# Substitutions in a nanobody against a Gnk2-homologous domain

The binder covered a surface made mostly of β-strands and their adjoining loops, where aromatic and aliphatic side chains lay among polar and charged ones. This surface belonged to the target, a Gnk2-homologous domain of cysteine-rich receptor-like protein kinase 46 from Arabidopsis thaliana.

Target sequence: IDVLGYICNNGTVSNEEAYRRSYQINLDAIRGDMRHVKFGTHEHGDPPERMYVLSQCVSDLSSDECSLCWSRATDLLSQCFPATGGWFHLDGCFVRADNYSF

Starting binder, a 123-residue nanobody: QLQLVESGGGLVQPGGSLRLSCEASGFTFIYSSEGWYRQAPGKQRELVAFINEDGRTAYADSVKGRFTISRDNAKNTVYLQMNSLRPEDTAIYYCAKFIFYGYSTPADFYVYWGKGTPVTVSS

Structure prediction before any mutation:
């Protein structure tokens, strides 16, 4: 799975530990969606550590390919901390995270 | 449909400059991200510069400070200004456009690639 491009947000969270917990809960909630409908959105946490995540695969990927792409994209998202999120374009999927609703 | 046409490549001496252009034809209003990529013979295609829909940019470490991506939405064109060119910048340069039609579910997104424009940096 090729990474086509990504940008970590410039803004950072003040309580990284709380935000990482919000991140893990978002990942757990979206994991099933990516195997079935290949699209997921979820938010968790209390402001300012409330994380909003959107994830989607190109519609013609298999469930296994979609899951692999999503896993690679979330690895990149984890490397952006303490940033509030980012934009992650891979060959087959897209993930966006922010600390506000979009 | 949507087409991407790159221009501005060619042969240039080390230390020189080139400006690549990627003009999109088809649609004039798009929620999109755009990027420049390059591929040298025998290597994987790599990201050079990226600009997201809100105008934020990112660059490969190898080109930071030398290359600048910019966009003119009125002309539906994205540019790559390449300064202080080095022989290792020799590659075929491709533009790509990532188009989103909202964030509704289930959502499709599209990736469009140009045909590429070769850049050679040599004395």
């Amino acid at each position: 799975i090729d990474v086509l491009g990504y940008i970590c947000n410039n803004g950072t969270v003040s309580n990284e530990e709380a935000y990482r917990r919000s991140y893990q809960i978002n990942l757990d909630a979206i994991r099933g969606d990516m195997r079935h409908v290949k699209f997921g959105t979820h938010e968790h946490g209390d402001p300012p550590e409330r994380m909003y995540v959107l994830s989607q695969c190109v519609s013609d990927l298999s469930s296994d390919e979609c899951s692999l792409c999503w896993s690679r994209a979330t690895d990149l998202l984890s490397q952006c901390f303490p940033a509030t999120g980012g934009w992650f374009h891979l060959d087959g999927c897209f993930v966006r995270a922010d600390n506000y609703s979009f | 449909q949507l087409q991407l046409v790159e221009s501005g490549g060619g042969l240039v001496q080390p230390g020189g400059s080139l400006r690549l252009s990627c003009e999109a034809s088809g649609f004039t209003f798009i929620y999109s991200s755009e990027g420049w990529y390059r591929q040298a013979p025998g290597k994987q295609r790599e990201l050079v510069a990226f600009i997201n829909e809100d105008g934020r940019t990112a660059y490969a470490d190898s080109v930071k400070g030398r290359f600048t991506i910019s966009r003119d939405n009125a002309k539906n064109t994205v540019y790559l200004q390449m300064n202080s060119l080095r022989p290792e910048d020799t590659a075929i340069y491709y533009c790509a456009k990532f188009i989103f039609y909202g964030y509704s579910t289930p959502a499709d997104f599209y990736v469009y690639w140009g045909k590429g424009t070769p850049v050679t940096v040599s004395s």

All structures and outcomes were computed, and none was confirmed by experiment. Numbering ran sequentially along each chain and followed no antibody scheme.

At the start, the binder's CDR2 loop lay against target Ile7, Trp87 and His89, while CDR3 extended across target His89, Phe94 and Val58. Framework residues Tyr37 and Trp113 met target Leu4. Each step altered the best design so far, called the reference.

## Step 1: R56Y, F98Y

R56Y with F98Y was predicted to be detrimental to binding relative to the reference. In CDR2, Arg56 had hydrogen-bonded to target Asn10 and the Cys8 backbone while resting against Asn9. In CDR3, Phe98 had packed against target Leu4 and His89. The variant could not be placed reliably, so the contacts of the tyrosines were unknown, and it was dropped.

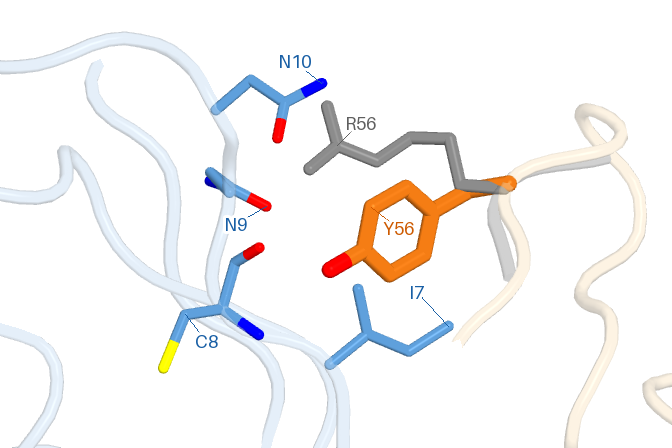
R56Y laid onto the reference pose, with the old side chain gray, the new one orange and target Ile7, Cys8, Asn9 and Asn10 blue. Each close-up shows one of several predicted models, with close polar atoms joined by dashes; only those that persist from model to model count as bonds in the text.

## Step 2: R56S, F98I, D108N

Given R56S, F98I and D108N, the variant was expected to fall short of the reference in binding. Serine lacked the reach of binder Arg56, and isoleucine removed the ring beside target Leu4 and His89. Asp108 in CDR3 had only grazed target Ser59. No dependable pose emerged to show which change mattered, and the reference stood.

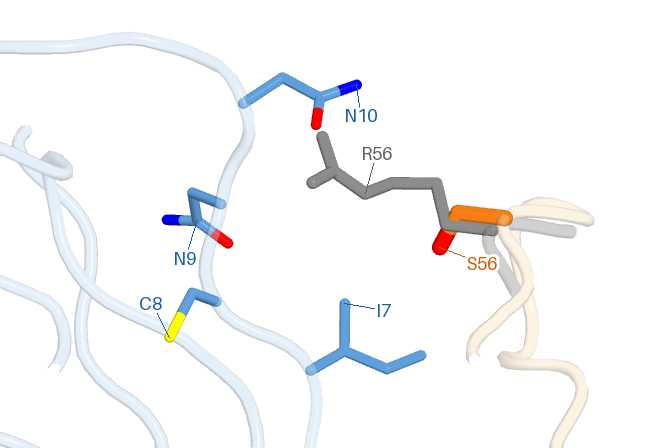
R56S overlaid on the reference pose near target Cys8, Asn9 and Asn10.

## Step 3: R56S, T105L

Our calculations indicated that R56S with T105L disfavored complex formation. The arginine was again removed, while Thr105 in CDR3, in faint contact with target Phe39, became larger and nonpolar. Losing the arginine's hydrogen bonds was a plausible cause, but the binding geometry was uncertain. Neither substitution was kept.

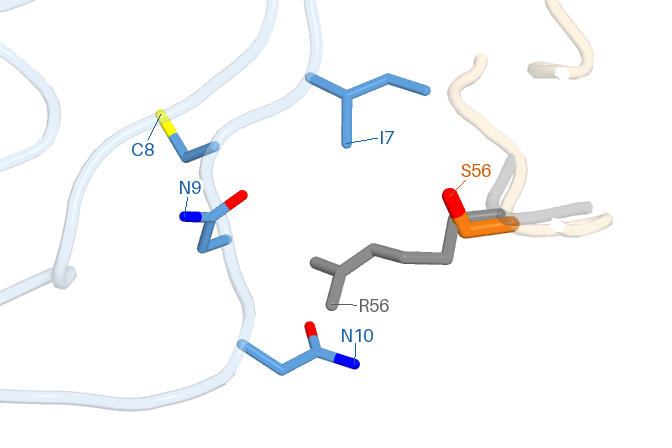
R56S placed on the reference pose beside target Ile7 through Asn10.

## Step 4: N52E, E53D

The binder with N52E and E53D roughly matched the reference in predicted binding. In CDR2, Glu52 kept the asparagine's packing against target Ile7 and Trp87 and added a hydrogen bond to His89. The shorter Asp53 gave up the glutamate's salt bridge to target Arg96 and its contact with Trp87. Binder Pro106 also settled against target Phe39. Gains and losses may have cancelled, and the reference was retained.

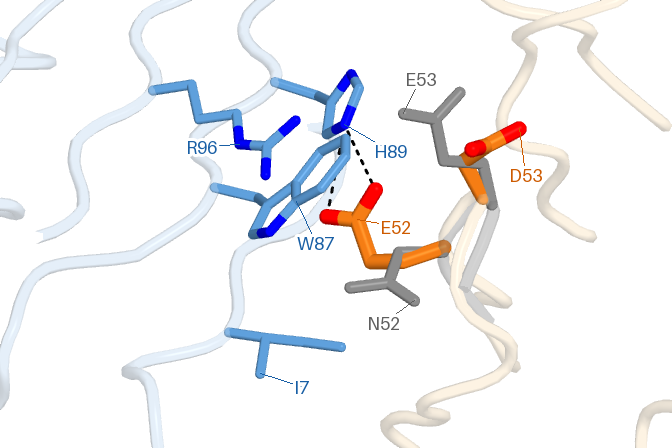
N52E and E53D with target Ile7, Trp87, His89 and Arg96.

## Step 5: A58F, S104V

A58F with S104V was likely, by calculation, to weaken binding relative to the reference. Ala58 in CDR2 had brushed target Ile7, and Ser104 in CDR3 had no lasting contact. A phenyl ring may have been too bulky beside target Ile7, though no trustworthy pose was available to check this. The pair was discarded.

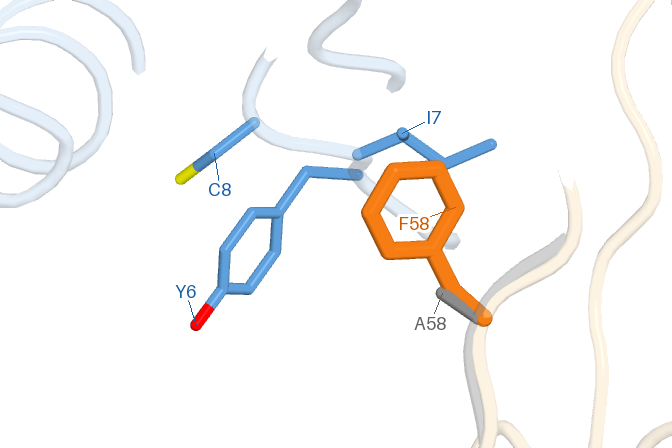
A58F superimposed on the reference pose near target Tyr6, Ile7 and Cys8.

## Step 6: F98H, Y103V

Given F98H and Y103V, the variant was expected to bind less well than the reference. Histidine made the ring facing target Leu4 and His89 more polar, and valine removed the CDR3 tyrosine that had leaned on target Phe102. The variant's placement was unresolved and the effects could not be separated, so the reference stood without a clear explanation.

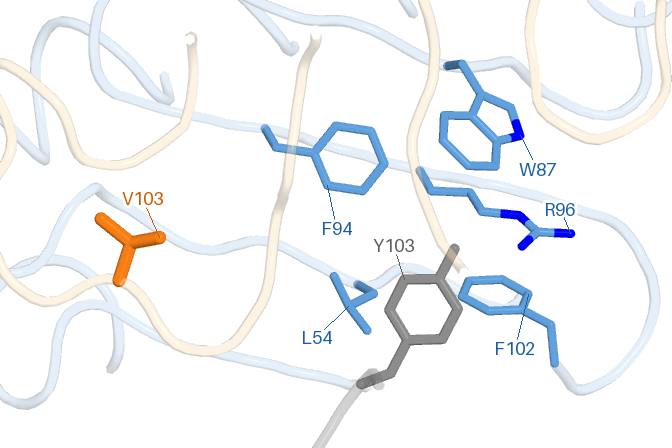
Y103V laid onto the reference pose among target Leu54, Trp87, Phe94, Arg96 and Phe102.

## Step 7: S33T, R56Y

Our calculations indicated that S33T with R56Y made complex formation less favorable. Ser33 in CDR1 had sat at the fringe of target Trp87 and His89, and threonine added a methyl group there. Tyrosine perhaps could not reproduce the hydrogen bonds of binder Arg56, but the new contacts were undetermined. The variant was set aside.

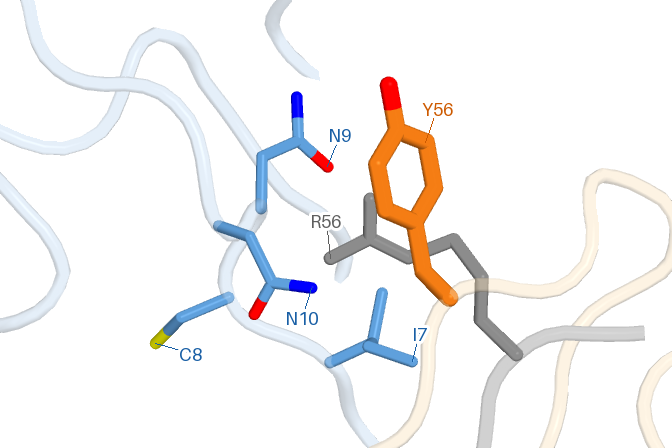
R56Y with target Ile7, Cys8, Asn9 and Asn10.

## Step 8: R56Y, S104M

The binder with R56Y and S104M was predicted to underperform the reference. It too lacked a reliable pose. Because binder Ser104 had made no steady contact, suspicion fell more on the loss of Arg56, although methionine could have disturbed CDR3. The starting design remained the reference.

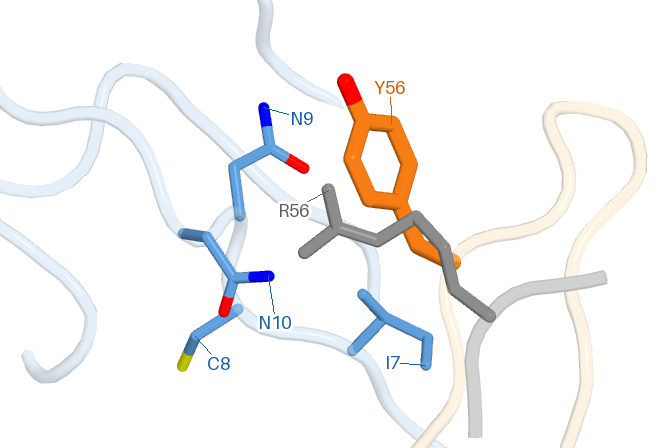
R56Y beside the target segment from Ile7 to Asn10.

## Step 9: N52L, Y103R

N52L with Y103R was predicted to be beneficial for binding relative to the reference. Binder Leu52 met target Ile7 and Trp87, as asparagine had, but offered those nonpolar groups a hydrocarbon surface. Binder Arg103 lost the tyrosine's contact with target Phe102 and found no steady partner, while Pro106 gained packing against target Phe39. Leucine seemed the likelier contributor, though it was not tested alone. This variant became the reference.

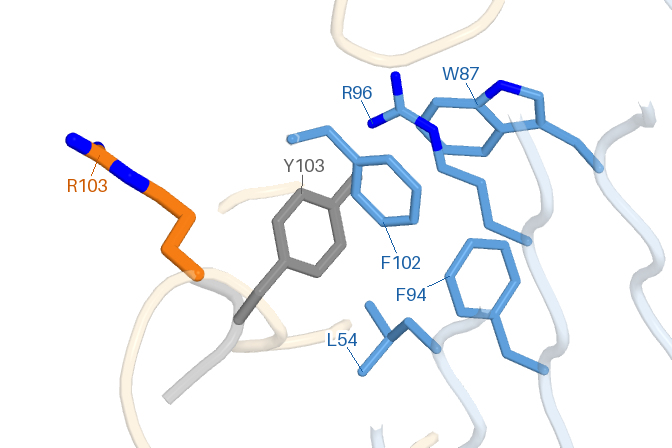
Y103R with target Leu54, Trp87, Phe94, Arg96 and Phe102.

## Step 10: S33N, F109L, V111Y

Given S33N, F109L and V111Y, the variant was expected to surpass the reference in binding by a wide margin. In CDR1, Asn33 turned a marginal contact into packing against target Trp87 and a hydrogen bond to His89. In CDR3, Val111 had made no stable contact, whereas Tyr111 reached target Leu4 and Leu90 and hydrogen-bonded to the backbone of Leu90 and Cys93.

Binder Leu109 preserved the phenylalanine's contacts with target Val58, Cys93 and Phe94, exchanging Gly92 for Gln56 and Cys57. Binder Arg103 also gained a hydrogen bond to target Thr41. Longer side chains that combined packing with hydrogen bonding probably helped, but the credit belonged to the set, which was carried forward.

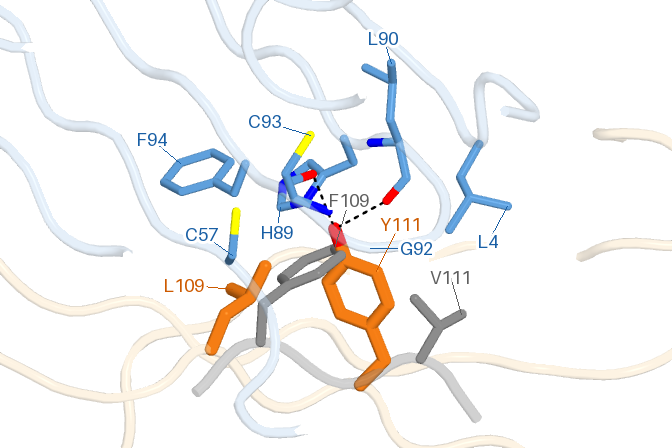
F109L and V111Y with target Leu4, Cys57, Leu90, Cys93 and Phe94.

## Step 11: F98R, Y111N

Our calculations indicated that F98R with Y111N strongly disfavored complex formation. Both substitutions removed CDR3 rings that had covered target Leu4. Arginine presumably brought charge into a largely nonpolar patch, and asparagine was probably too short for the tyrosine's hydrogen bonds to the target backbone. No credible pose was found, and the reference was unchanged.

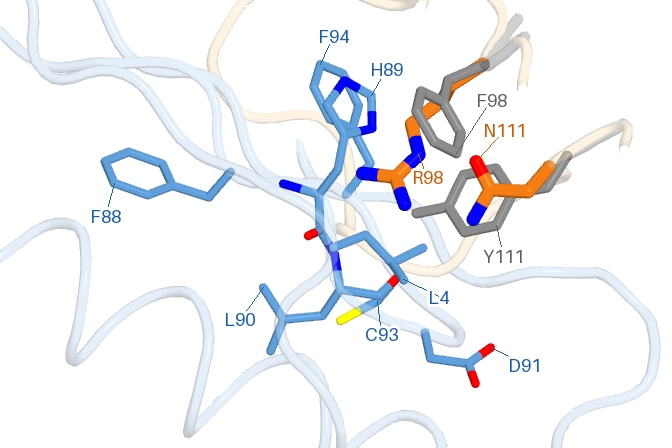
Y111N and F98R overlaid on the reference pose near target Leu4, His89, Leu90 and Cys93.

## Step 12: N33D, R103P

The binder with N33D and R103P fell far below the reference in predicted binding. Binder Asp33 still lay against target Trp87 and hydrogen-bonded to His89. In the reference, Arg103 had formed a salt bridge with target Glu43, hydrogen bonds to Thr41 and the Val53 backbone, and packing against Tyr52, Leu54 and Phe102. Proline merely skimmed target Phe39. Those uncompensated losses, a stiffened loop or the new charge at binder position 33 could each have contributed. The pair was rejected.

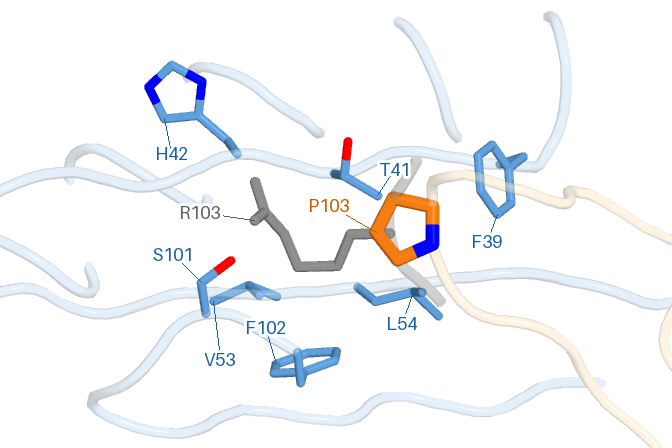
R103P with target Phe39, Thr41, Val53, Leu54 and Phe102.

## Step 13: L52E, G102R

L52E with G102R was predicted to be highly detrimental to binding relative to the reference. Binder Glu52 stayed against target Ile7 and Trp87, now hydrogen-bonding to the latter. Binder Arg102 reached target Phe102, where glycine had only grazed Leu54.

Among the accompanying shifts, binder Phe100 left target Trp87, binder Arg103 lost its hydrogen bonds to target Thr41 and Val53, and binder Arg56 approached the like-charged target Arg96. Glutamate had been tolerated in step 4, but here it displaced leucine, so lost hydrophobic contact may have added to the cost. The reference stood.

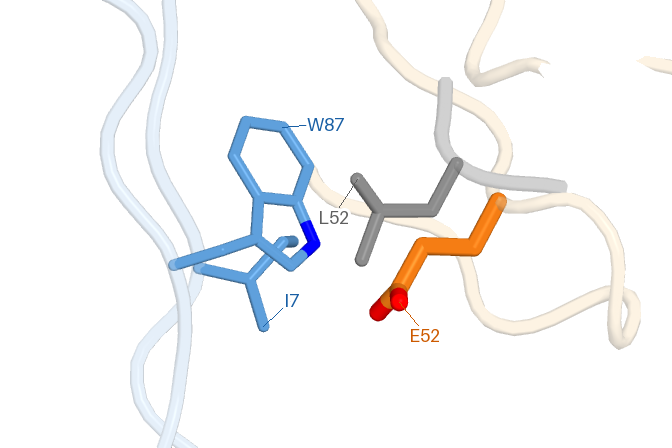
L52E beside target Ile7 and Trp87.

## Step 14: I30D, I99V, A107R

Given I30D, I99V and A107R, the variant was expected to bind about as well as the reference. Positions 30 in CDR1 and 99 in CDR3 had no persistent target contact before or after. Binder residue 107 hydrogen-bonded to target Gln56 through its own backbone, which probably explained why arginine served as well as alanine. None was carried forward.

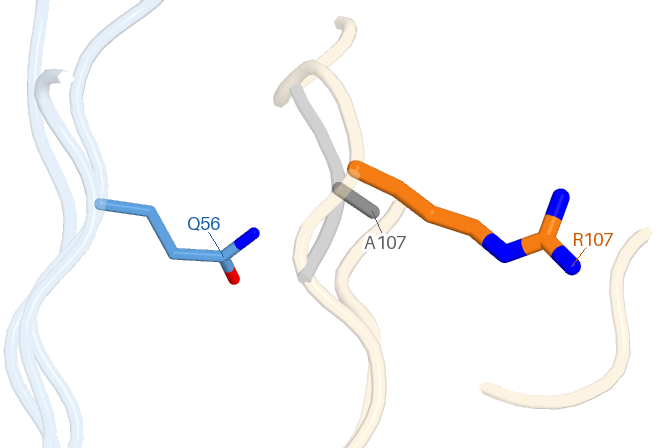
A107R beside target Gln56.

## Step 15: E34D, R56E, T105G

Our calculations indicated that E34D, R56E and T105G together greatly disfavored complex formation. Binder position 34 still had no steady contact, and 105 still only brushed target Phe39. Binder Glu56 exchanged the arginine's hydrogen bond to target Asn9 for a salt bridge with target Arg96 and a hydrogen bond to target Tyr100, but sat near the negative target Asp98.

Binder Asn33 also lost its packing against target Trp87, and Arg103 lost contact with target Thr41 and Tyr52. Repulsion and these losses may have outweighed the new contacts. The variant was dropped.

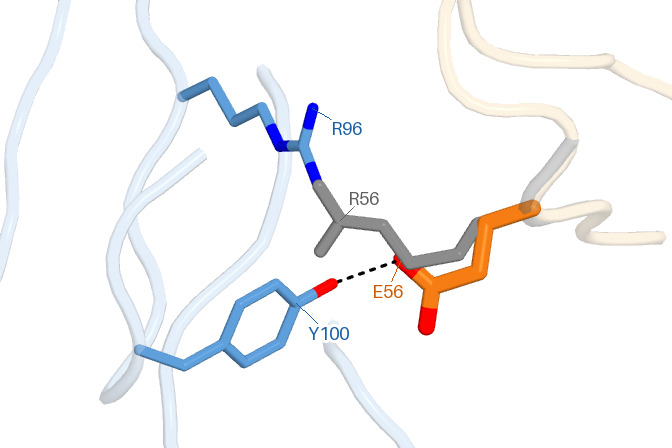
R56E near target Arg96 and Tyr100, with the old binder laid onto the new pose.

## Step 16: G102Y, R103S

The binder with G102Y and R103S was predicted to outbind the reference. Where glycine had offered almost nothing, binder Tyr102 packed against target Leu54 and Phe102 and hydrogen-bonded to Arg96. Binder Ser103 surrendered the arginine's network and only skirted target Phe39.

Nearby, the backbone hydrogen bond to target Gln56 passed from binder Ala107 to Tyr101, and Thr105 replaced Pro106 against target Phe39. The new ring appeared to take over the nonpolar patch that arginine had covered, a compensation absent in step 12. Both substitutions were kept.

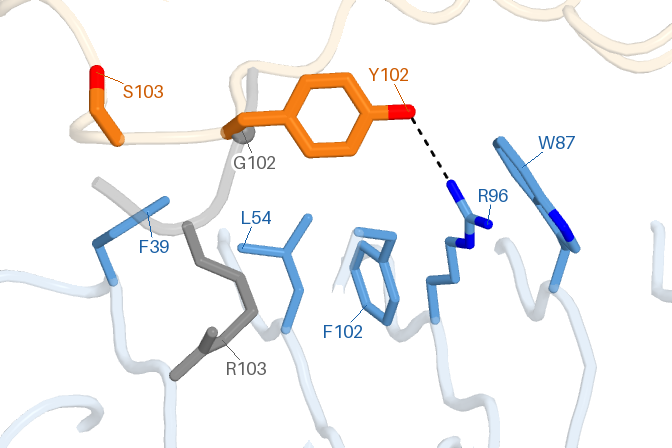
R103S and G102Y near target Phe39, Leu54, Arg96 and Phe102, with the old binder laid onto the new pose.

## The final design and what the target favored

The step 16 variant was the best overall, with far better predicted binding than the start. It carried S33N, N52L, G102Y, Y103S, F109L and V111Y.

Final sequence: QLQLVESGGGLVQPGGSLRLSCEASGFTFIYSNEGWYRQAPGKQRELVAFILEDGRTAYADSVKGRFTISRDNAKNTVYLQMNSLRPEDTAIYYCAKFIFYYSSTPADLYYYWGKGTPVTVSS

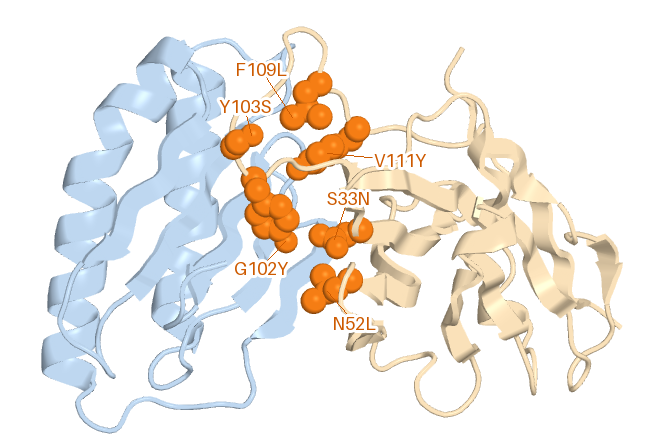
The final complex, with the target pale blue, the binder pale orange and side chains that differ from the start as orange spheres.

Because substitutions always came in groups, preferences at single positions remained inferences. The predictions favored nonpolar cover for the target's strands: binder Leu52 on target Ile7 and Trp87, binder Phe98 on target Leu4 and His89, and binder Leu109 on the adjoining target Val58. Binder Tyr37, Phe50, Phe100 and Trp113 also supported this surface but were never varied.

They also favored side chains that both packed and hydrogen-bonded. These were a neutral Asn33 at target Trp87 and His89, Tyr111 between target Leu4 and the Cys93 backbone, Tyr102 at target Leu54, Phe102 and Arg96, and Arg56 beside target Ile7 and Asn9.

The changes to avoid were replacing binder Arg56 or Phe98, shortening Tyr111, putting acidic residues in place of Asn33 or Leu52, and stripping the cover from target Leu54 and Phe102 once CDR3 had engaged them both.